User: Which surface of ATP synthase subunit delta from Roseiflexus castenholzii does this minibinder cover?

Target: MSASEAQVIARALFDSLTGAALQALHTATSINGEVTTERLLAALPADAPREVRNLILALGKEGNLDRLPAVVAAFEQMTRRGGARPLTGEVTSAVELSPQQRERITEQLKARYGPDLEVRFSVDESLIGGLIIRIGDQVLDTSLRTRMAAIQRNMMTG

Starting binder: SDEYRELMDELEDVLRRILDRLQRDPGIDPVIGHLMIAITGIYMRAARNLRRAYDAGLEEIEFRFAMNRLLEAVGDFVDPFNEQLRRAAENQ

In silico complex, binder last:
Amino acid sequence: MSASEAQVIARALFDSLTGAALQALHTATSINGEVTTERLLAALPADAPREVRNLILALGKEGNLDRLPAVVAAFEQMTRRGGARPLTGEVTSAVELSPQQRERITEQLKARYGPDLEVRFSVDESLIGGLIIRIGDQVLDTSLRTRMAAIQRNMMTG
Amino acid sequence: SDEYRELMDELEDVLRRILDRLQRDPGIDPVIGHLMIAITGIYMRAARNLRRAYDAGLEEIEFRFAMNRLLEAVGDFVDPFNEQLRRAAENQ
């Protein structure tokens, strides 16, 4: 796997896979008439993630398919950020990013926050590795160790 | 480097722990449980693909951006996961 292929895979991964999964589930659960395993699987796009297919099969085996549309809608609302979409994003890095890096980051931010997001880049040499990303009023801390620790702490106390 | 590999190991461990709990807790609603299992599986595949990209020479800044985005997604998922554990415990 080349470095270019690796970059494509990494950038496409989270937003594309979770978005594709939710879109596939929305498409499948929007069918008219009786909700059956066969009809839901037939309604899936060909590129639906295998985890979606496995979910439908498991629910069908247990007789719980009729609840899926409401649960999918509820789960989608739980994962939304809510409110108006932000208009601006700022990416601050320790070193100047290449034009190709800027384009790839911009594409991913627009995919998550909307195509109308205006993305700006700046350099702050005082950063100790990583990125600071500001989207609207939110600041995304790019300290990977800090974010990982917060996840682990939340699971232990929640 | 070693720090990044440690972070990737820790992320995969968190996801395995979430998956194990979802599969073994009888108090979680079966439909919600299966939905969360599917989403956890998607995140696990994402984490493994990011590791492959890193091993294939993904540049450091690109890795940090992708890893940060993945950690944000997983972090957002922990809240609904914790809520389901809480509800399951209340129904005991």

Advisor: Its three helices cover a mostly helical surface, where hydrophobic patches around target Phe14, Phe75 and Leu144 are bordered by charged residues. All structures and binding outcomes here are computed, not measured.

User: Does His34Val/Ile61Tyr make the binder less effective?

Advisor: Yes, far less effective in the prediction. Binder His34 originally hydrogen-bonds to target Glu62, while Ile61 rests against target Leu97 and Leu131. Valine cannot make that bond and tyrosine may crowd the leucines, but the variant has no reliable placement to confirm either explanation. The starting design remains the parent sequence, on which trials build.

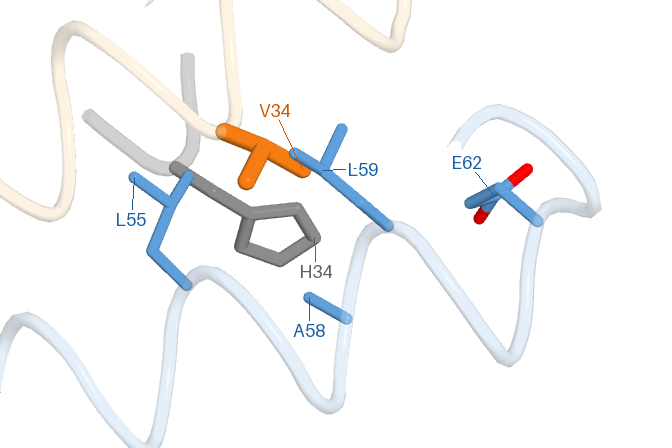
His34Val near target Leu59 and Glu62, with the old side chain gray, the new one orange and target residues blue. In every panel, a dashed line is a polar contact in that particular model; the description keeps to bonds found in a majority of the models.

User: Does it attach better after Val31Ile/Ile39Trp?

Advisor: No, it is predicted to attach about as before. Binder Ile31 keeps valine's neighbors, while Trp39 retains target Phe75 and also reaches Ala21, Leu22 and Leu25. The extra bulk seems tolerated without benefit, and neither replacement is kept.

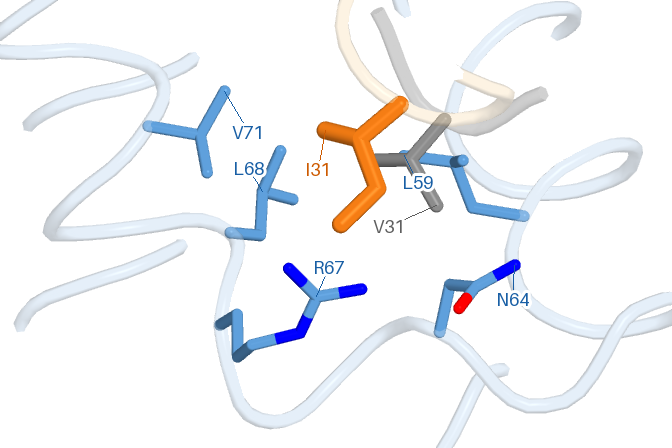
Val31Ile beside target Leu59, Asn64, Arg67 and Val71.

User: Does it bind better with Val14Leu/Ile42Lys?

Advisor: No, predicted binding is far worse. In the parent sequence, Val14 meets target Met148 and Met155, and Ile42 meets target Leu17 and Glu51. Burying lysine's charge may be costly even near a glutamate, but the variant cannot be placed with confidence.

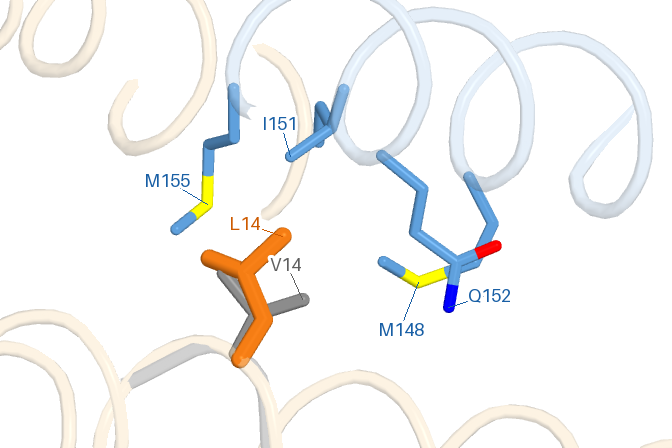
Val14Leu, overlaid on the parent sequence's pose, near target Met148 and Met155.

User: Is Gly41Thr/Glu72Trp worth synthesizing for tighter binding?

Advisor: No, it is expected to bind far worse. Binder Gly41 only grazes target Glu51, and Glu72 forms a salt bridge with target Arg81. Both replacements add bulk and tryptophan removes a charge, though without a dependable pose the cause stays open.

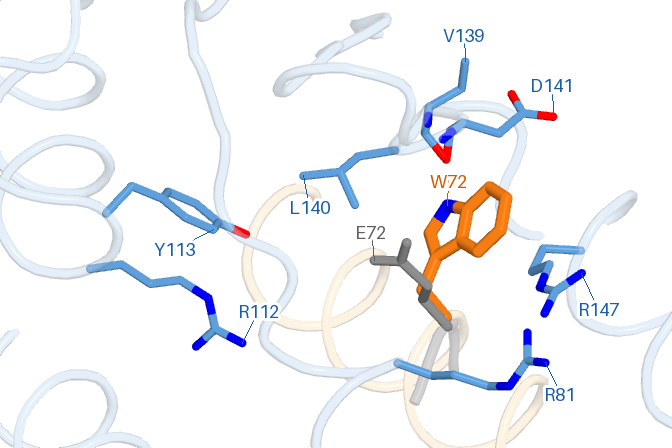
Glu72Trp near target Arg81, Arg112 and Arg147.

User: Tell me plainly whether Ile61Ala/Glu72Met helps or harms.

Advisor: It greatly helps predicted binding. Binder Ala61 lets go of target Leu97 and Leu131, while Met72 trades the salt bridge for packing against target Arg85 and Arg147. The pose shifts, bringing binder Leu35 onto target Ala74 and Met78. That reseating may explain the gain, though neither replacement can be credited alone. This becomes the parent sequence.

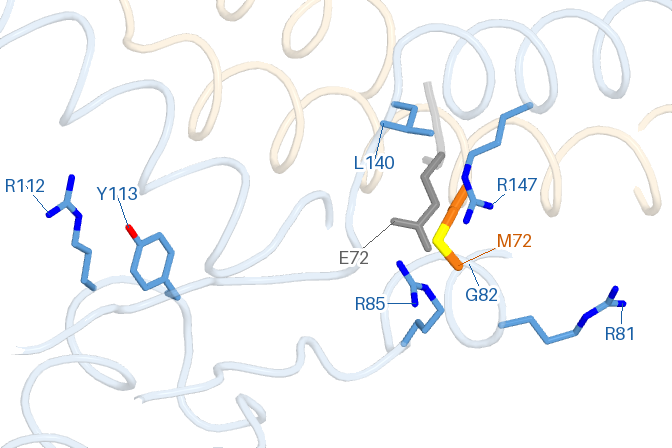
Glu72Met among target Arg81, Arg85 and Arg147.

User: Does Asn68Ser/Met72Glu render the binder less effective?

Advisor: Yes, it is modelled as less effective. Binder Ser68 still hydrogen-bonds to target Arg147, but Glu72 leaves that residue, while gaining a bond to the backbone of target Arg85. Lost packing along Arg147 may be the cost.

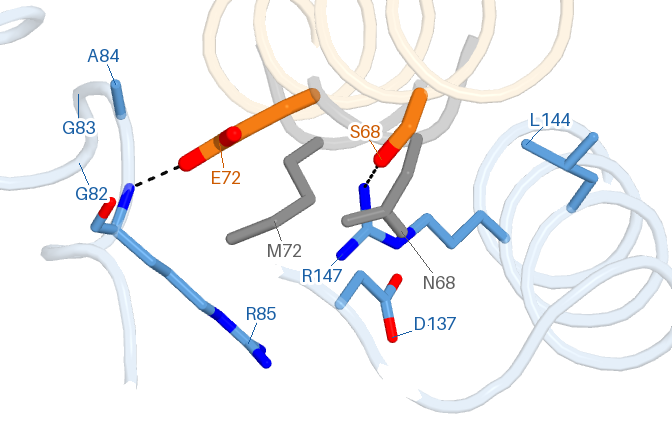
Asn68Ser/Met72Glu near target Ala84, Arg85 and Arg147.

User: After His34Lys/Leu71Gly, does it attach better?

Advisor: No, far less well by prediction. Binder Lys34 turns the hydrogen bond with target Glu62 into a salt bridge, but Gly71 gives up leucine's snug fit against target Leu144, Arg147 and Ile151. Glycine plausibly leaves a cavity and loosens the helix, although this trial does not isolate it.

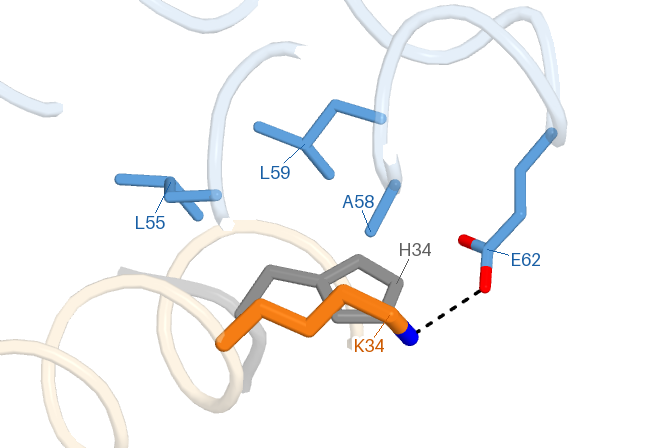
His34Lys beside target Ala58, Leu59 and Glu62.

User: Is binding better with Tyr4His/Arg64Val?

Advisor: No, computed binding is far worse. Binder Tyr4 hydrogen-bonds to target Asp141 and leans on Leu144, whereas His4 holds no lasting contact. Binder Val64 keeps target Leu140 and adds Leu144. Losing tyrosine's reach may matter, as may losing arginine's charge.

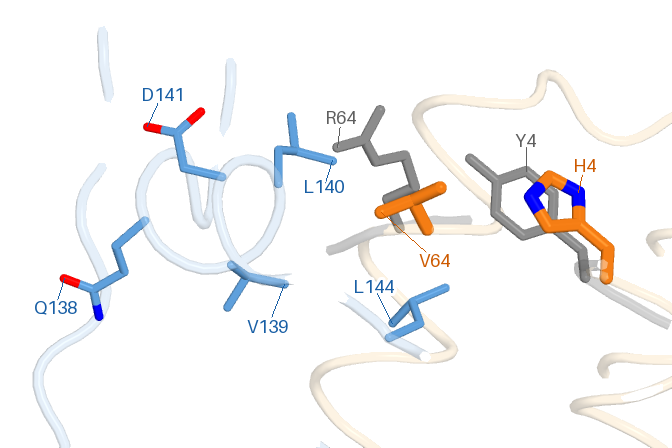
Tyr4His/Arg64Val near target Leu140, Asp141 and Leu144.

User: For tighter binding, is Leu35Trp/Met72Val worth making?

Advisor: Probably not; predicted binding looks unchanged. Binder Trp35 keeps target Val71 and Ala74 but loses Phe75 and Met78. Binder Val72 exchanges target Arg85 for Gly82 and retains Arg147, so methionine may not be essential there. The parent sequence stays.

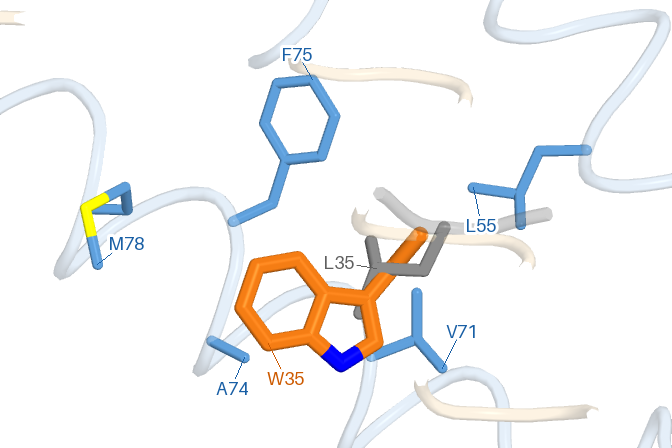
Leu35Trp near target Val71, Ala74, Phe75 and Met78.

User: Does Glu62Lys/Asp76His help or harm?

Advisor: It harms predicted binding. Binder Glu62 pairs with target Arg112, and lysine puts a positive charge there instead. Repulsion may outweigh the new hydrogen bond from binder His76 to the backbone of target Gly82.

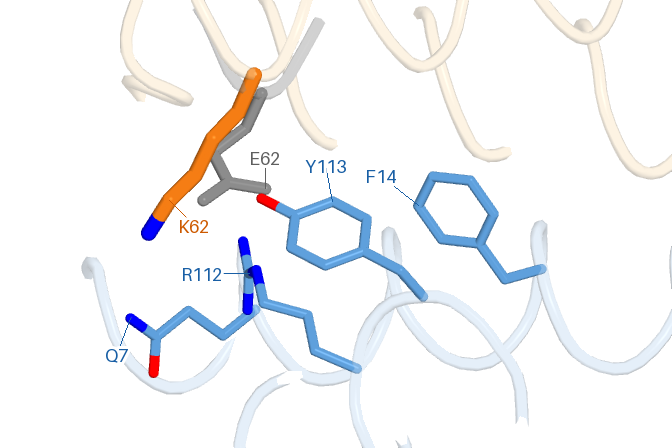
Glu62Lys beside target Arg112 and Tyr113.

User: Does Asp55Asn/Pro80Asp make the binder less effective?

Advisor: No, it is predicted to be more effective. Binder position 55 has no stable target contact before or after, and Asp80 merely brushes target Met78, which proline packed against. The contacts do not explain the gain, though removing proline may steady the third helix. Both replacements enter the parent sequence.

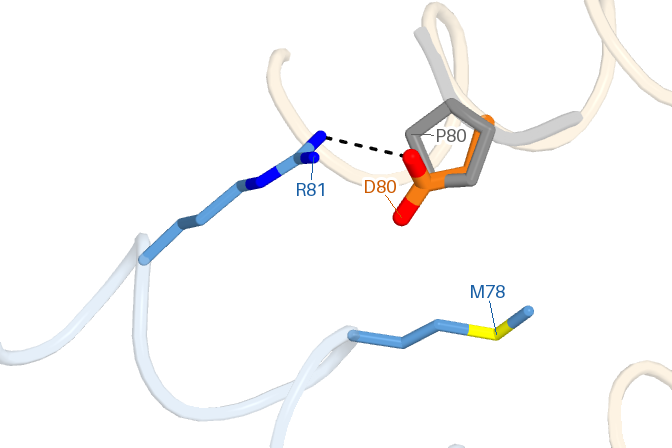
Pro80Asp near target Met78 and Arg81.

User: Does it attach better than before with Pro30Asp/Arg69Trp?

Advisor: No, it is expected to attach less well. Binder Asp30 puts a negative charge near target Glu62, which proline hardly touched. Binder Trp69 gains packing with target Phe14, Arg112, Gln138 and Leu140 but forfeits arginine's salt bridge to Asp15. Poorer charge matching may be responsible.

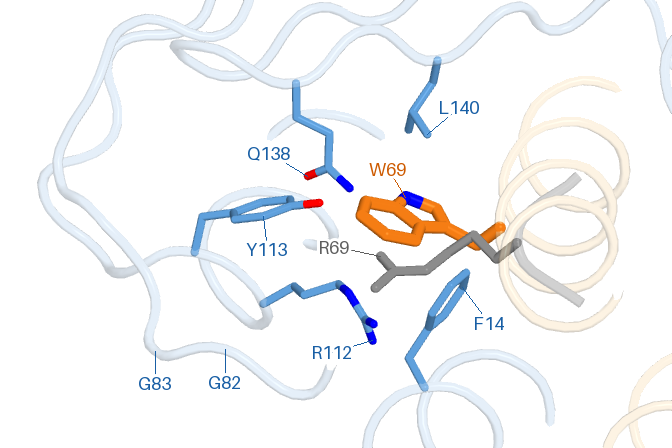
Arg69Trp among target Phe14, Arg112, Gln138 and Leu140.

User: Does Val14Ile/Arg45Pro give better binding?

Advisor: No, modelled binding is far worse, and no trustworthy pose emerges. In the parent sequence, Val14 touches target Ile151 and Met155, and Arg45 pairs with target Glu51. Proline cannot form that salt bridge and may kink the second helix; isoleucine's share is unknown.

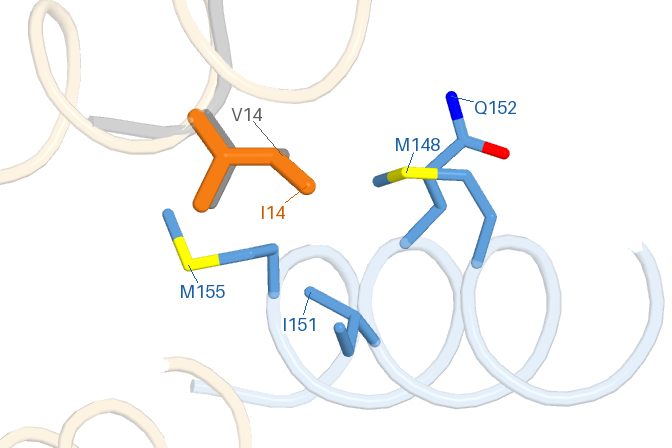
Val14Ile, overlaid on the parent sequence's pose, near target Ile151 and Met155.

User: Is Glu10Gln/Asp80Pro worth synthesizing for higher affinity?

Advisor: No, it is predicted to bind worse. Binder Gln10 keeps target Met148 but loses the salt bridge to Arg145, although binder Glu3 picks one up. Binder Pro80 regains target Met78. The decline fits the idea that proline strains this helix, but the lost charge could also contribute.

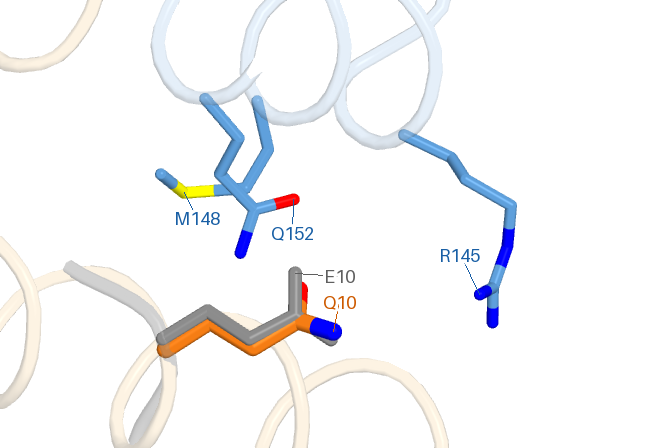
Glu10Gln beside target Arg145, Met148 and Gln152.

User: Plainly, does Arg45Trp/Arg69His help or harm?

Advisor: It harms predicted binding severely. Binder Trp45 lies against target Leu13 and Leu17, while His69 only skims target Arg11 and Tyr113. The arginines' salt bridges to target Glu51 and Asp15 disappear, a likely reason for the drop.

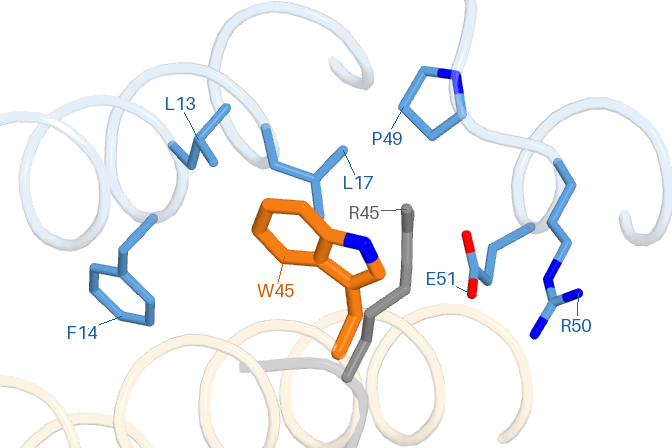
Arg45Trp near target Leu13, Leu17, Arg50 and Glu51.

User: Which design is best overall, and what does this target want?

Advisor: The best carries Asp55Asn/Ile61Ala/Glu72Met/Pro80Asp and is predicted to bind far better than the start.

Final binder: SDEYRELMDELEDVLRRILDRLQRDPGIDPVIGHLMIAITGIYMRAARNLRRAYNAGLEEAEFRFAMNRLLMAVGDFVDDFNEQLRRAAENQ

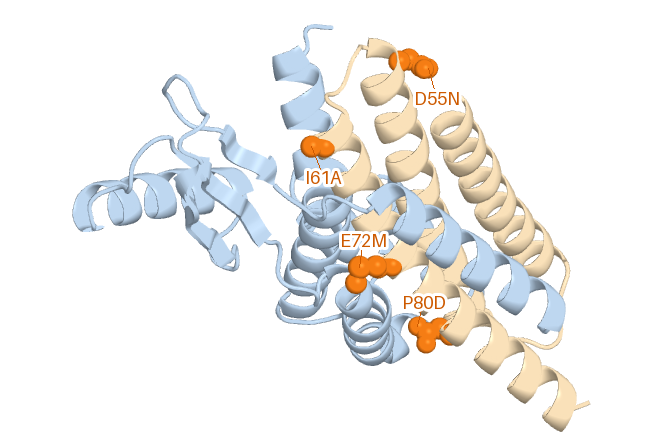
The final complex, with the target pale blue, the binder pale orange and side chains changed from the start as orange spheres.

The predictions favor hydrophobic packing edged by matched charges. Binder Leu7, Val14 and Leu71 cover the target helix from Leu144 to Met155, while binder Leu35, Ile39 and Ile42 gather around target Phe75. At the edges, they favor acidic binder residues at 10 and 62, arginines at 45 and 69 facing target Glu51 and Asp15, and hydrogen-bonding side chains such as binder Tyr4, His34 and Asn68.

They also favor a small residue at binder position 61 together with a moderately sized nonpolar one at 72, and Asn55 together with Asp80. They discourage proline at 45 or 80, glycine at 71, lysine at 42 and like charges facing across the interface, and extra bulk brings no dependable gain. Because every trial pairs replacements, these preferences for individual positions remain inferences.